# Interface swaps in a minibinder against a Rickettsia typhi reductase

The starting design was a 69-residue, three-helix minibinder set against the FAD-binding PCMH-type domain of UDP-N-acetylenolpyruvoylglucosamine reductase from Rickettsia typhi. All complexes were modeled, and the binding outcomes were predictions drawn from them, not measurements.

Target sequence: KVGGNAEIFFKPFDSADLKSFLIQNNKKLPITTFGSGSNIIIRDGGIEGVVIKLGKNFNNIEFLDNHLIVGSSCLNYNLAKFCQANAISGFEFLVGIPGTIGGGVVMNAGAYGSAFQDIIVQIEALDFLGNFLTFTNKEIGFKYRGNNLPKDLILLKAIFKANKG

Starting binder sequence: GEKMVFGFIARFSPEELKKLIKILKNAIKETKKMIEEAKDDPEEREDYKGQLAYVKEELKELEKFLKNQ

Co-folded model of the target and the binder:
Amino acid sequence: KVGGNAEIFFKPFDSADLKSFLIQNNKKLPITTFGSGSNIIIRDGGIEGVVIKLGKNFNNIEFLDNHLIVGSSCLNYNLAKFCQANAISGFEFLVGIPGTIGGGVVMNAGAYGSAFQDIIVQIEALDFLGNFLTFTNKEIGFKYRGNNLPKDLILLKAIFKANKG
Amino acid sequence: GEKMVFGFIARFSPEELKKLIKILKNAIKETKKMIEEAKDDPEEREDYKGQLAYVKEELKELEKFLKNQ
């Protein structure tokens, strides 16, 4: 009997490592991205191809020139805490949204009258061929619980406008 | 005194704060599910436990405020 699905776990060290893998893979193996808190894949009858998980090397928060530059694997509550500690308003709703920044962007997650569409300036991503791309708020095309982004993207960072308060 | 619910208390009616309680209770429920789902990644699991503790403390303070009305 031949094979069930093969599964490869890849946790890239940084964006360059991820880009190098994507170029070498060249769409040969299908790719599934796994966000923090997402259901992990099951090896027996699981996901064919490569499962990519962005870890703590993609969770940085930088505050620069009235912008927050936040890695996609950063937890929403950590950004909320950071903003509270630095008197940055508009991010309080994140306390009600479990999960990562990347997940929040993809779902246009919201709580208590606010959503990611209200605070995002742009995102940075890699496509499955290893090209770096950016998408402005408008280009993301936020809608209720969704977006109009191309489907084959790995979100790396989200950039937010930071209003000191 | 940097609890996030303090900002909400200053801005919102008691009815709005009760809605926030439901949102925080749901966030606790979802975070517990994420802890279970992260059993194969101890570092991720600890991050979600931190989130759970944080949201629980915020909820506790909000409930305390509303009880004392």

Binder helix 2 lay across target Y112, V95, G96 and P98. Helix 3 set Y48, Q51 and Y54 against target L75, Y77 and K81. Binder D41, E44 and D47 formed salt bridges with target K53 or K56, while binder M4 and F8 rested on target E92.

## Trial 1: K19E + E44D

Binder K19 in helix 2 grazed target Y112, and E44 in helix 3 paired with target K53. Per the model, binding moved slightly upward from the start, making this variant the parent sequence, the base for further swaps. E19 packed against Y112, D44 kept the salt bridge, and binder R11 paired with target E92. Neither swap could be credited alone.

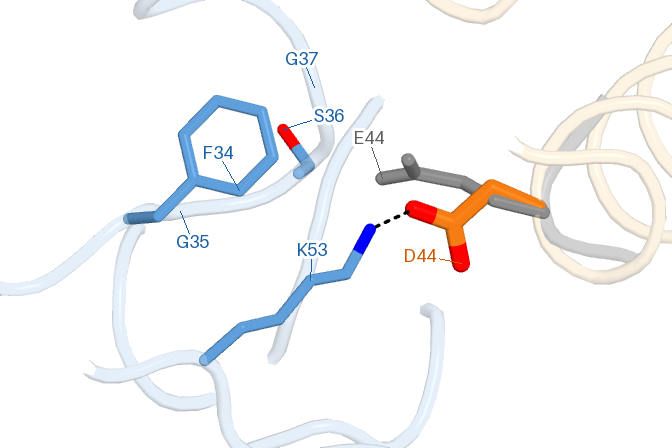
Binder E44D with target F34, G35, S36, G37 and K53, showing the old side chain in gray, the new in orange and target residues in blue. These views use one predicted model apiece and draw its polar contacts as dashes; some don't hold up in repeat predictions, and the text doesn't count them.

## Trial 2: M4H + G50Y

Binder M4, in the N-terminal loop, lay on target A80, Q84 and E92; G50 in helix 3 brushed target Y77. Predicted binding trailed far behind that of the parent sequence, which was kept. No reliable pose emerged. Tyrosine may have lacked room, or histidine may have been too polar to replace methionine.

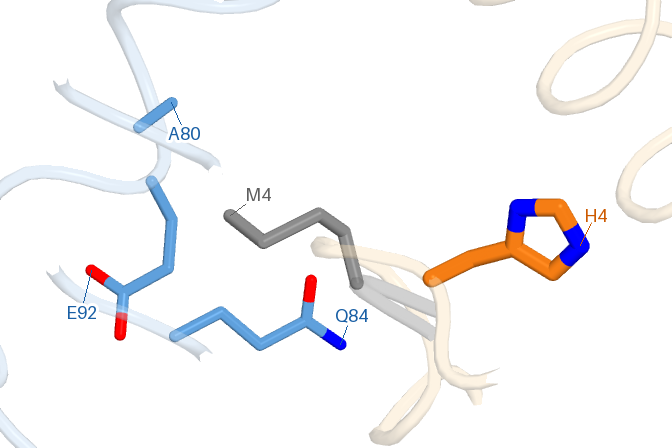
Binder M4H beside target A80, Q84 and E92.

## Trial 3: L17V + I23F

In binder helix 2, L17 skimmed target Y112, and I23 contacted target G96 and Y112. The predicted result, in short: likely no change, and no new parent sequence. F23 also reached target A111, but V17 made no lasting contact and binder L24 left target V95. Gains and losses may have canceled.

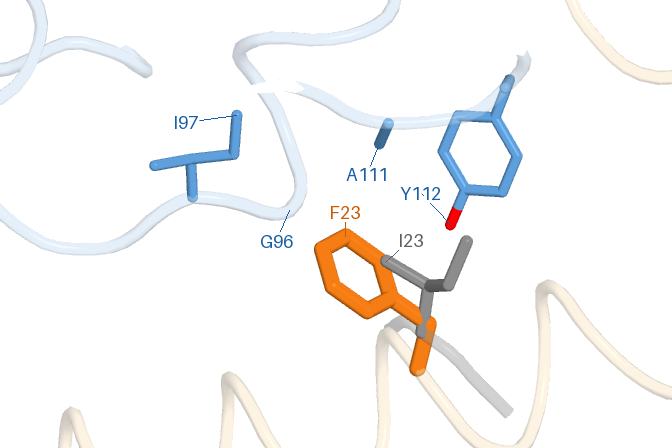
Binder I23F among target G96, I97, A111 and Y112.

## Trial 4: V5S + F12L

Both swaps fell in binder loops, where V5 had no stable contact and F12 leaned on target Y112. The computed outcome was a slight gain, and the variant became the parent sequence. S5 grazed target E92. L12 did not hold Y112, but binder F8 now did, and binder E58 met target V95, suggesting a small repacking.

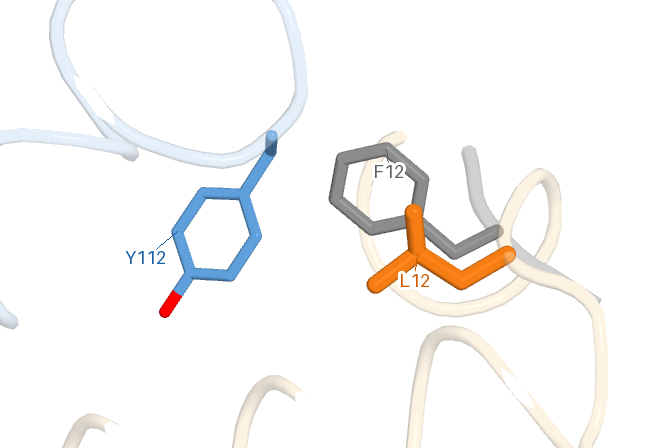
Binder F12L with target Y112.

## Trial 5: Q51N + Y54F

In binder helix 3, Q51 packed against target Y77 and made a backbone hydrogen bond to it; Y54 contacted target Y77, K81 and V95. The swaps severely compromised predicted affinity and were dropped. The binder could not be placed with confidence. Asparagine's shorter reach might have mattered, as might the missing hydroxyl.

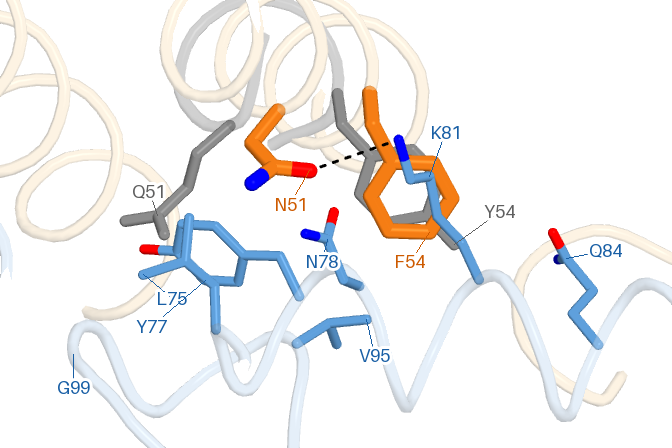
Binder Q51N + Y54F with target L75, Y77, N78, K81, Q84, V95 and G99.

## Trial 6: E16R + E30Q

In binder helix 2, E16 had no lasting contact at this stage, and E30 rested on target P98. With these swaps, modeled binding improved, and both were carried forward. R16 lightly touched target Y112, Q30 kept P98, and binder Q51 also reached that proline. Better packing there or reduced negative charge may have helped.

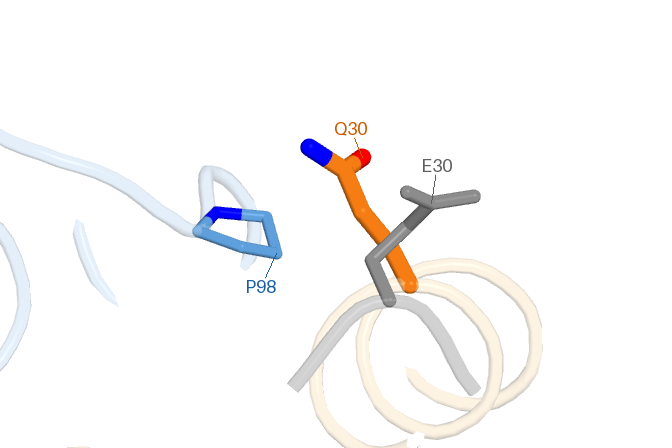
Binder E30Q beside target P98.

## Trial 7: M4F + Y54F

Binder M4 now only brushed target Q84 and E92, while Y54 lay against target Y77, K81 and V95 and hydrogen-bonded to Q84. Per the model, binding moved neither up nor down, and the parent sequence stayed. F4 skimmed Q84, and F54 kept the ring contacts. A new backbone hydrogen bond from binder S5 to Q84 perhaps offset the lost hydroxyl.

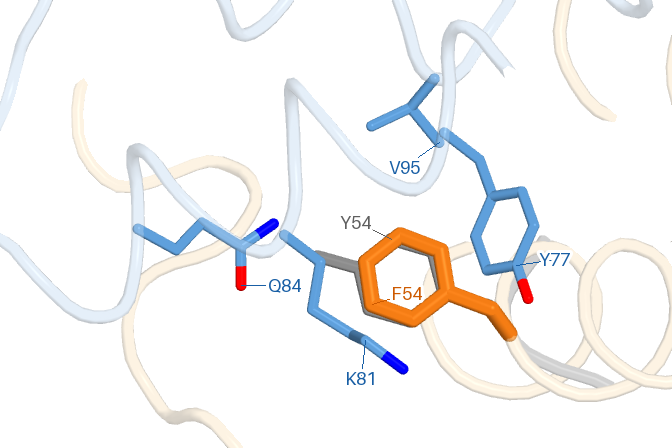
Binder Y54F with target Y77, K81, Q84 and V95.

## Trial 8: E2F + Q30E

Binder loop residue E2 grazed target Q84, and Q30 sat on target P98. Predicted binding resembled that of the parent sequence, which was retained. F2 still only grazed Q84, and E30 still covered P98. Glutamate and glutamine share the same methylene stem, which may have mattered more against proline than charge did.

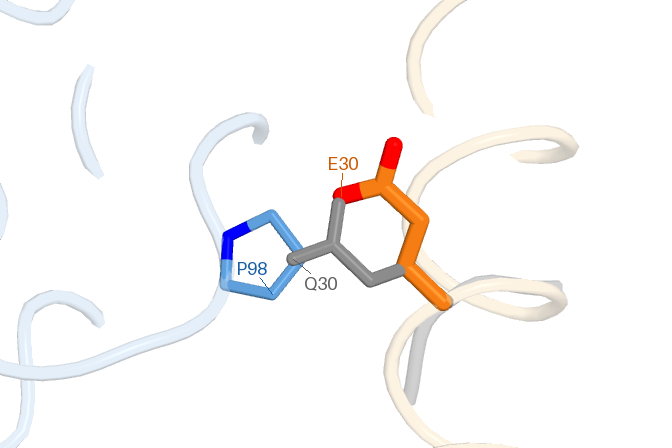
Binder Q30E beside target P98.

## Trial 9: E2Y + Q51W

Binder E2 made glancing contact with target Q84, while Q51 packed against target Y77 and P98. The prediction, in short: likely much worse binding, so neither swap was kept. No dependable pose was found. Since position 2 had tolerated an aromatic ring in trial 8, the bulky tryptophan was the likelier cause.

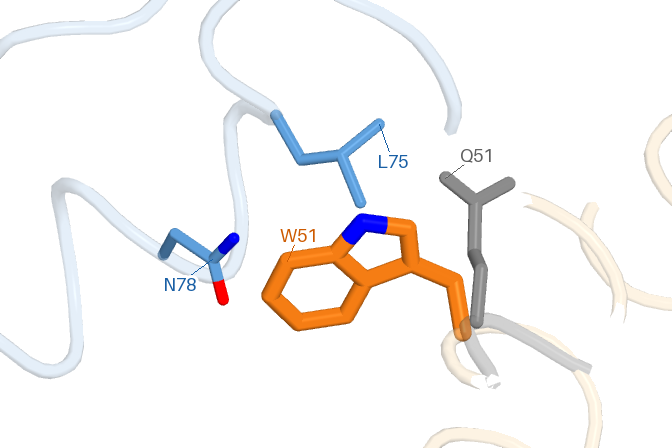
Binder Q51W near target L75 and N78, with the old binder laid onto the new pose.

## Trial 10: D47T + Y48L

In binder helix 3, D47 formed a salt bridge with target K56, and Y48 lay on target S36 and L75. The computed outcome was a large loss, and the parent sequence stood. Placement became uncertain. Removing a charge and a broad aromatic face together may have loosened this end of the helix.

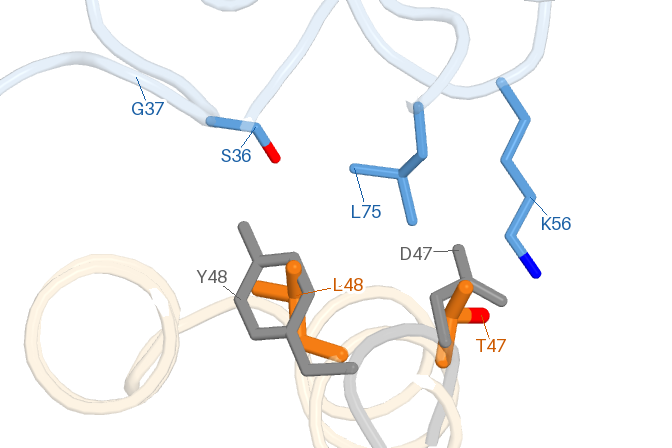
Binder D47T + Y48L with target S36, G37, K56 and L75.

## Trial 11: E43Y + Y54W

Binder E43 in helix 3 leaned on target K56; Y54 engaged target Y77, K81, Q84 and V95. The swaps sharply compromised modeled affinity and were discarded. There was no trustworthy pose to inspect. Tryptophan may have overfilled its site, and tyrosine removed a negative charge beside a lysine.

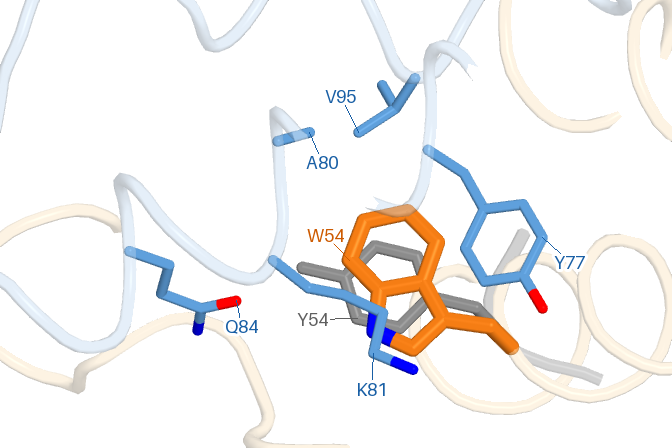
Binder Y54W among target Y77, A80, K81, Q84 and V95.

## Trial 12: G1K + A27E

The binder's terminal G1 had no stable contact, whereas A27 in helix 2 sat against target G96 and P98. With these swaps, predicted binding weakened greatly, and the parent sequence was kept. The model settled on no clear pose. A larger, charged side chain probably fitted poorly where a methyl group had met glycine and proline.

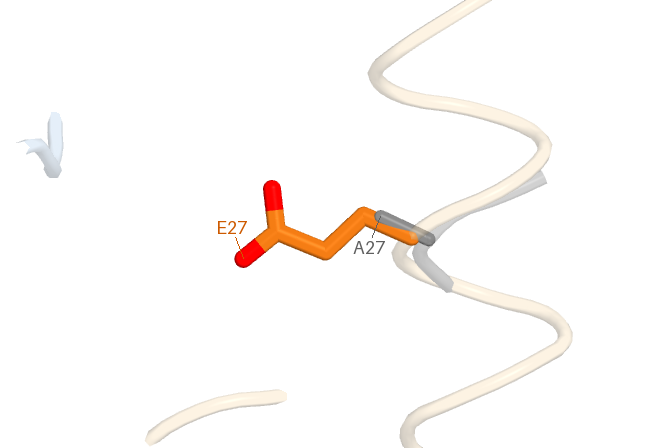
Binder A27E, with the old binder laid onto the new pose and no target residue near enough to draw.

## Trial 13: Q30M + Y54F

Binder Q30 contacted target P98; Y54 contacted target Y77, K81 and V95 and hydrogen-bonded to Q84. Per the model, binding moved far downward, so the pair was dropped. M30 and F54 kept the packing, but the hydrogen bond disappeared, binder Q51 left P98, and binder E43 left target K56. These modest changes did not explain so large a loss.

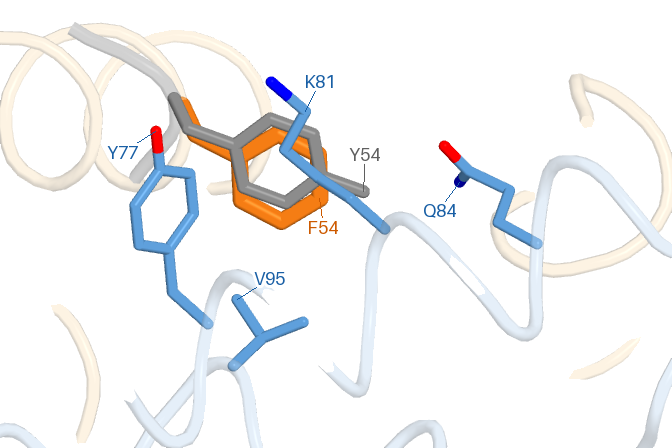
Binder Y54F beside target Y77, K81, Q84 and V95.

## Trial 14: G1N + I23S

Binder G1 had no regular partner, and I23 rested on target G96 and Y112. Computed binding resembled that of the parent sequence, which remained in place. N1 brushed target Q84 and A85. S23 kept Y112 and hydrogen-bonded to the G96 backbone, possibly making up for lost hydrophobic surface.

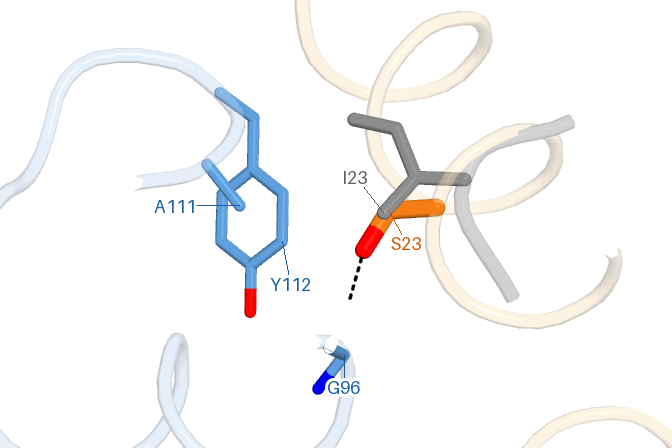
Binder I23S with target G96, A111 and Y112.

## Trial 15: L24N + D41E

Binder L24 in helix 2 packed against target V95, and loop residue D41 paired with target K53. The short version of the prediction: likely far worse binding, and neither swap advanced. The pose was unreliable. Asparagine would be a poor partner for valine, and the longer acid may have strained the salt bridge.

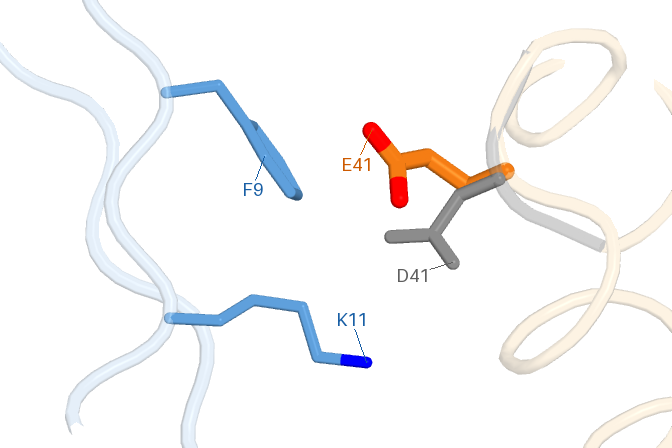
Binder D41E near target F9 and K11, with the old binder laid onto the new pose.

## Trial 16: Y48F + Y54F

Binder Y48 touched target S36 and L75, and Y54 touched target Y77, K81, Q84 and V95. The predicted outcome was a wash, leaving the parent sequence unchanged. F48 lost S36 and F54 lost the Q84 hydrogen bond, but the remaining packing persisted, and binder M4 gained a backbone hydrogen bond to Q84. The rings seemed to matter more than their hydroxyls here.

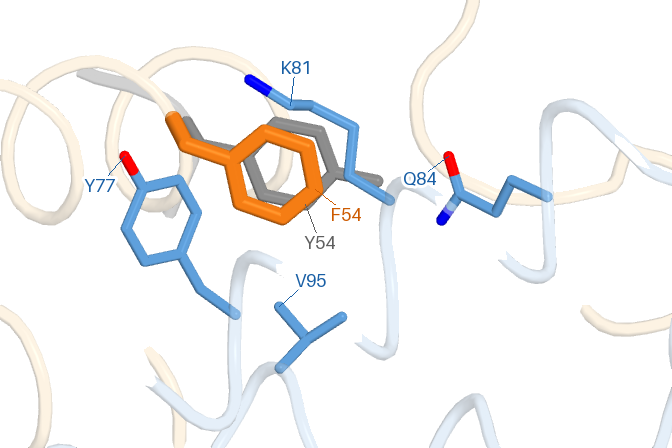
Binder Y54F among target Y77, K81, Q84 and V95.

## Trial 17: M4F + I23V

Binder M4 skimmed target Q84 and E92, while I23 lay on target G96 and Y112. The swaps boosted predicted affinity and entered the parent sequence. F4 packed against target E92 and V95, and V23 kept only G96. Firmer loop packing was a plausible reason, although M4F had brought no gain alongside Y54F in trial 7.

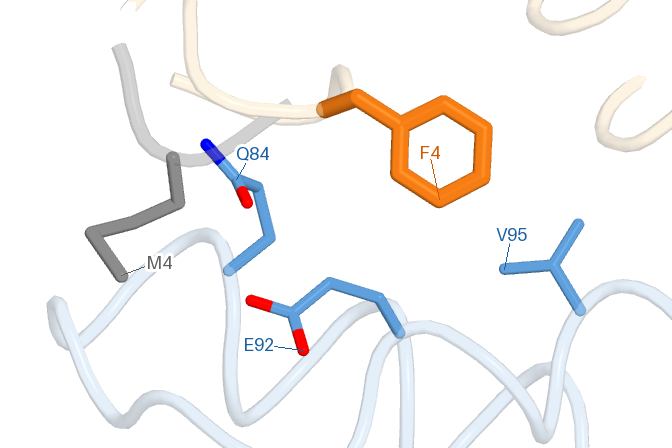
Binder M4F near target Q84, E92 and V95, with the old binder laid onto the new pose.

## Trial 18: Y54F + E58V

In binder helix 3, Y54 contacted target Y77, K81 and V95, and E58 also met V95. With these swaps, modeled binding weakened, and they were not kept. Both new residues retained those contacts, though binder R16 lost target Y112. The contacts offered no clear explanation.

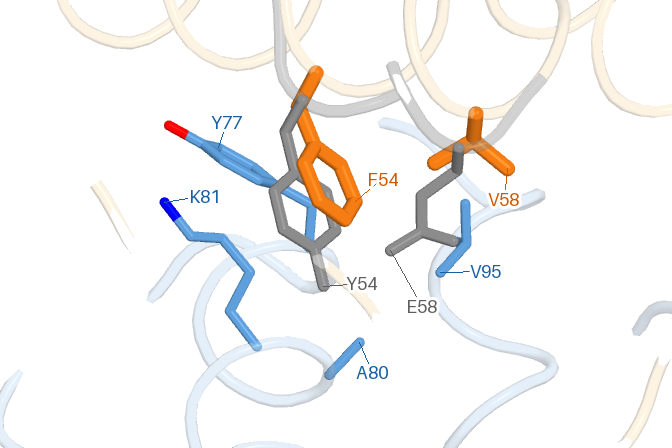
Binder Y54F + E58V with target Y77, A80, K81 and V95.

## Trial 19: R11K + Y54F

Binder R11 in helix 1 had no persistent contact by now, and Y54 lay on target Y77, K81 and V95. Per the model, binding moved slightly downward, and the parent sequence stayed. The new lysine also lacked a partner, and F54 kept its packing. Binder F4 lost target E92, and binder E43 and D47 lost target K56, suggesting an indirect effect.

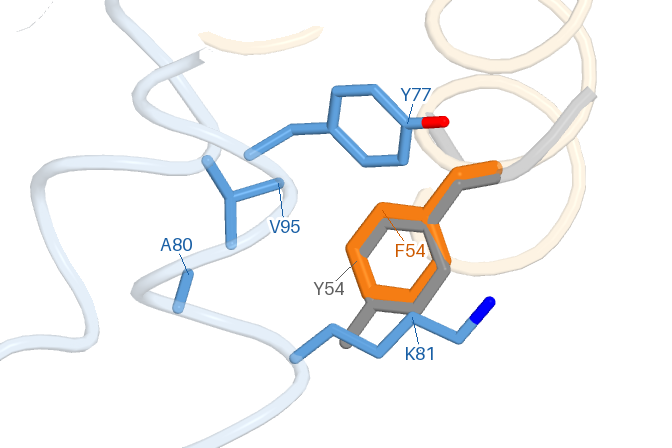
Binder Y54F beside target Y77, A80, K81 and V95.

## The resulting design

The best design came from trial 17 and carried M4F + V5S + F12L + E16R + K19E + I23V + E30Q + E44D. It was predicted to bind far better than the start, with moderate confidence in the modeled interface.

Final binder sequence: GEKFSFGFIARLSPERLKELIKVLKNAIKQTKKMIEEAKDDPEDREDYKGQLAYVKEELKELEKFLKNQ

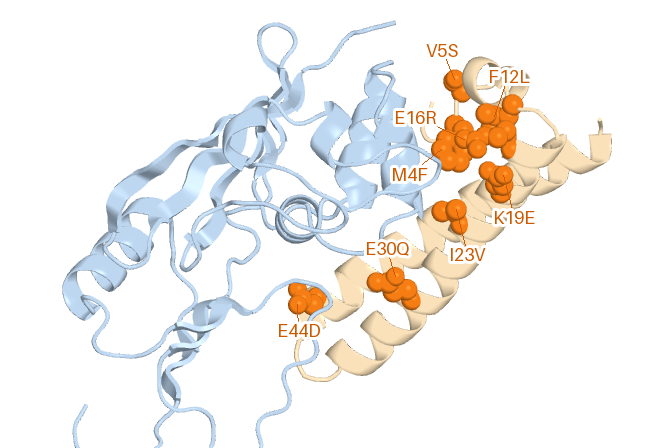
The whole final complex, with the target pale blue, the binder pale orange and side chains that differ from the start as orange spheres.

## What the predictions favored

Because swaps came in pairs, preferences at single positions remained inferences. Along binder helix 3, the predictions favored an aromatic ring at 48 against target L75, glutamine at 51 against target Y77 and P98, and tyrosine at 54 against target Y77, K81 and V95. Variants with F54 ranged from unchanged to far worse and never improved. Acidic binder D41 and D44 complemented target K53, as E43 and D47 did target K56.

On binder helix 2, the predictions favored hydrophobic L24 on target V95, small A27 on target G96 and P98, and glutamine or glutamate at 30. Position 23 accepted varied side chains, with valine in the best design. There, binder F4 and F8 covered target E92, while binder F8, L12, R16, E19 and L20 surrounded target Y112.

The changes to avoid were those that accompanied large predicted losses: a shorter or bulkier residue at binder position 51, added bulk at 50 or 54, charge at 27, polar residues at 4 or 24, methionine at 30, and disruption of the ring at 48 or the acids at 41, 43 and 47.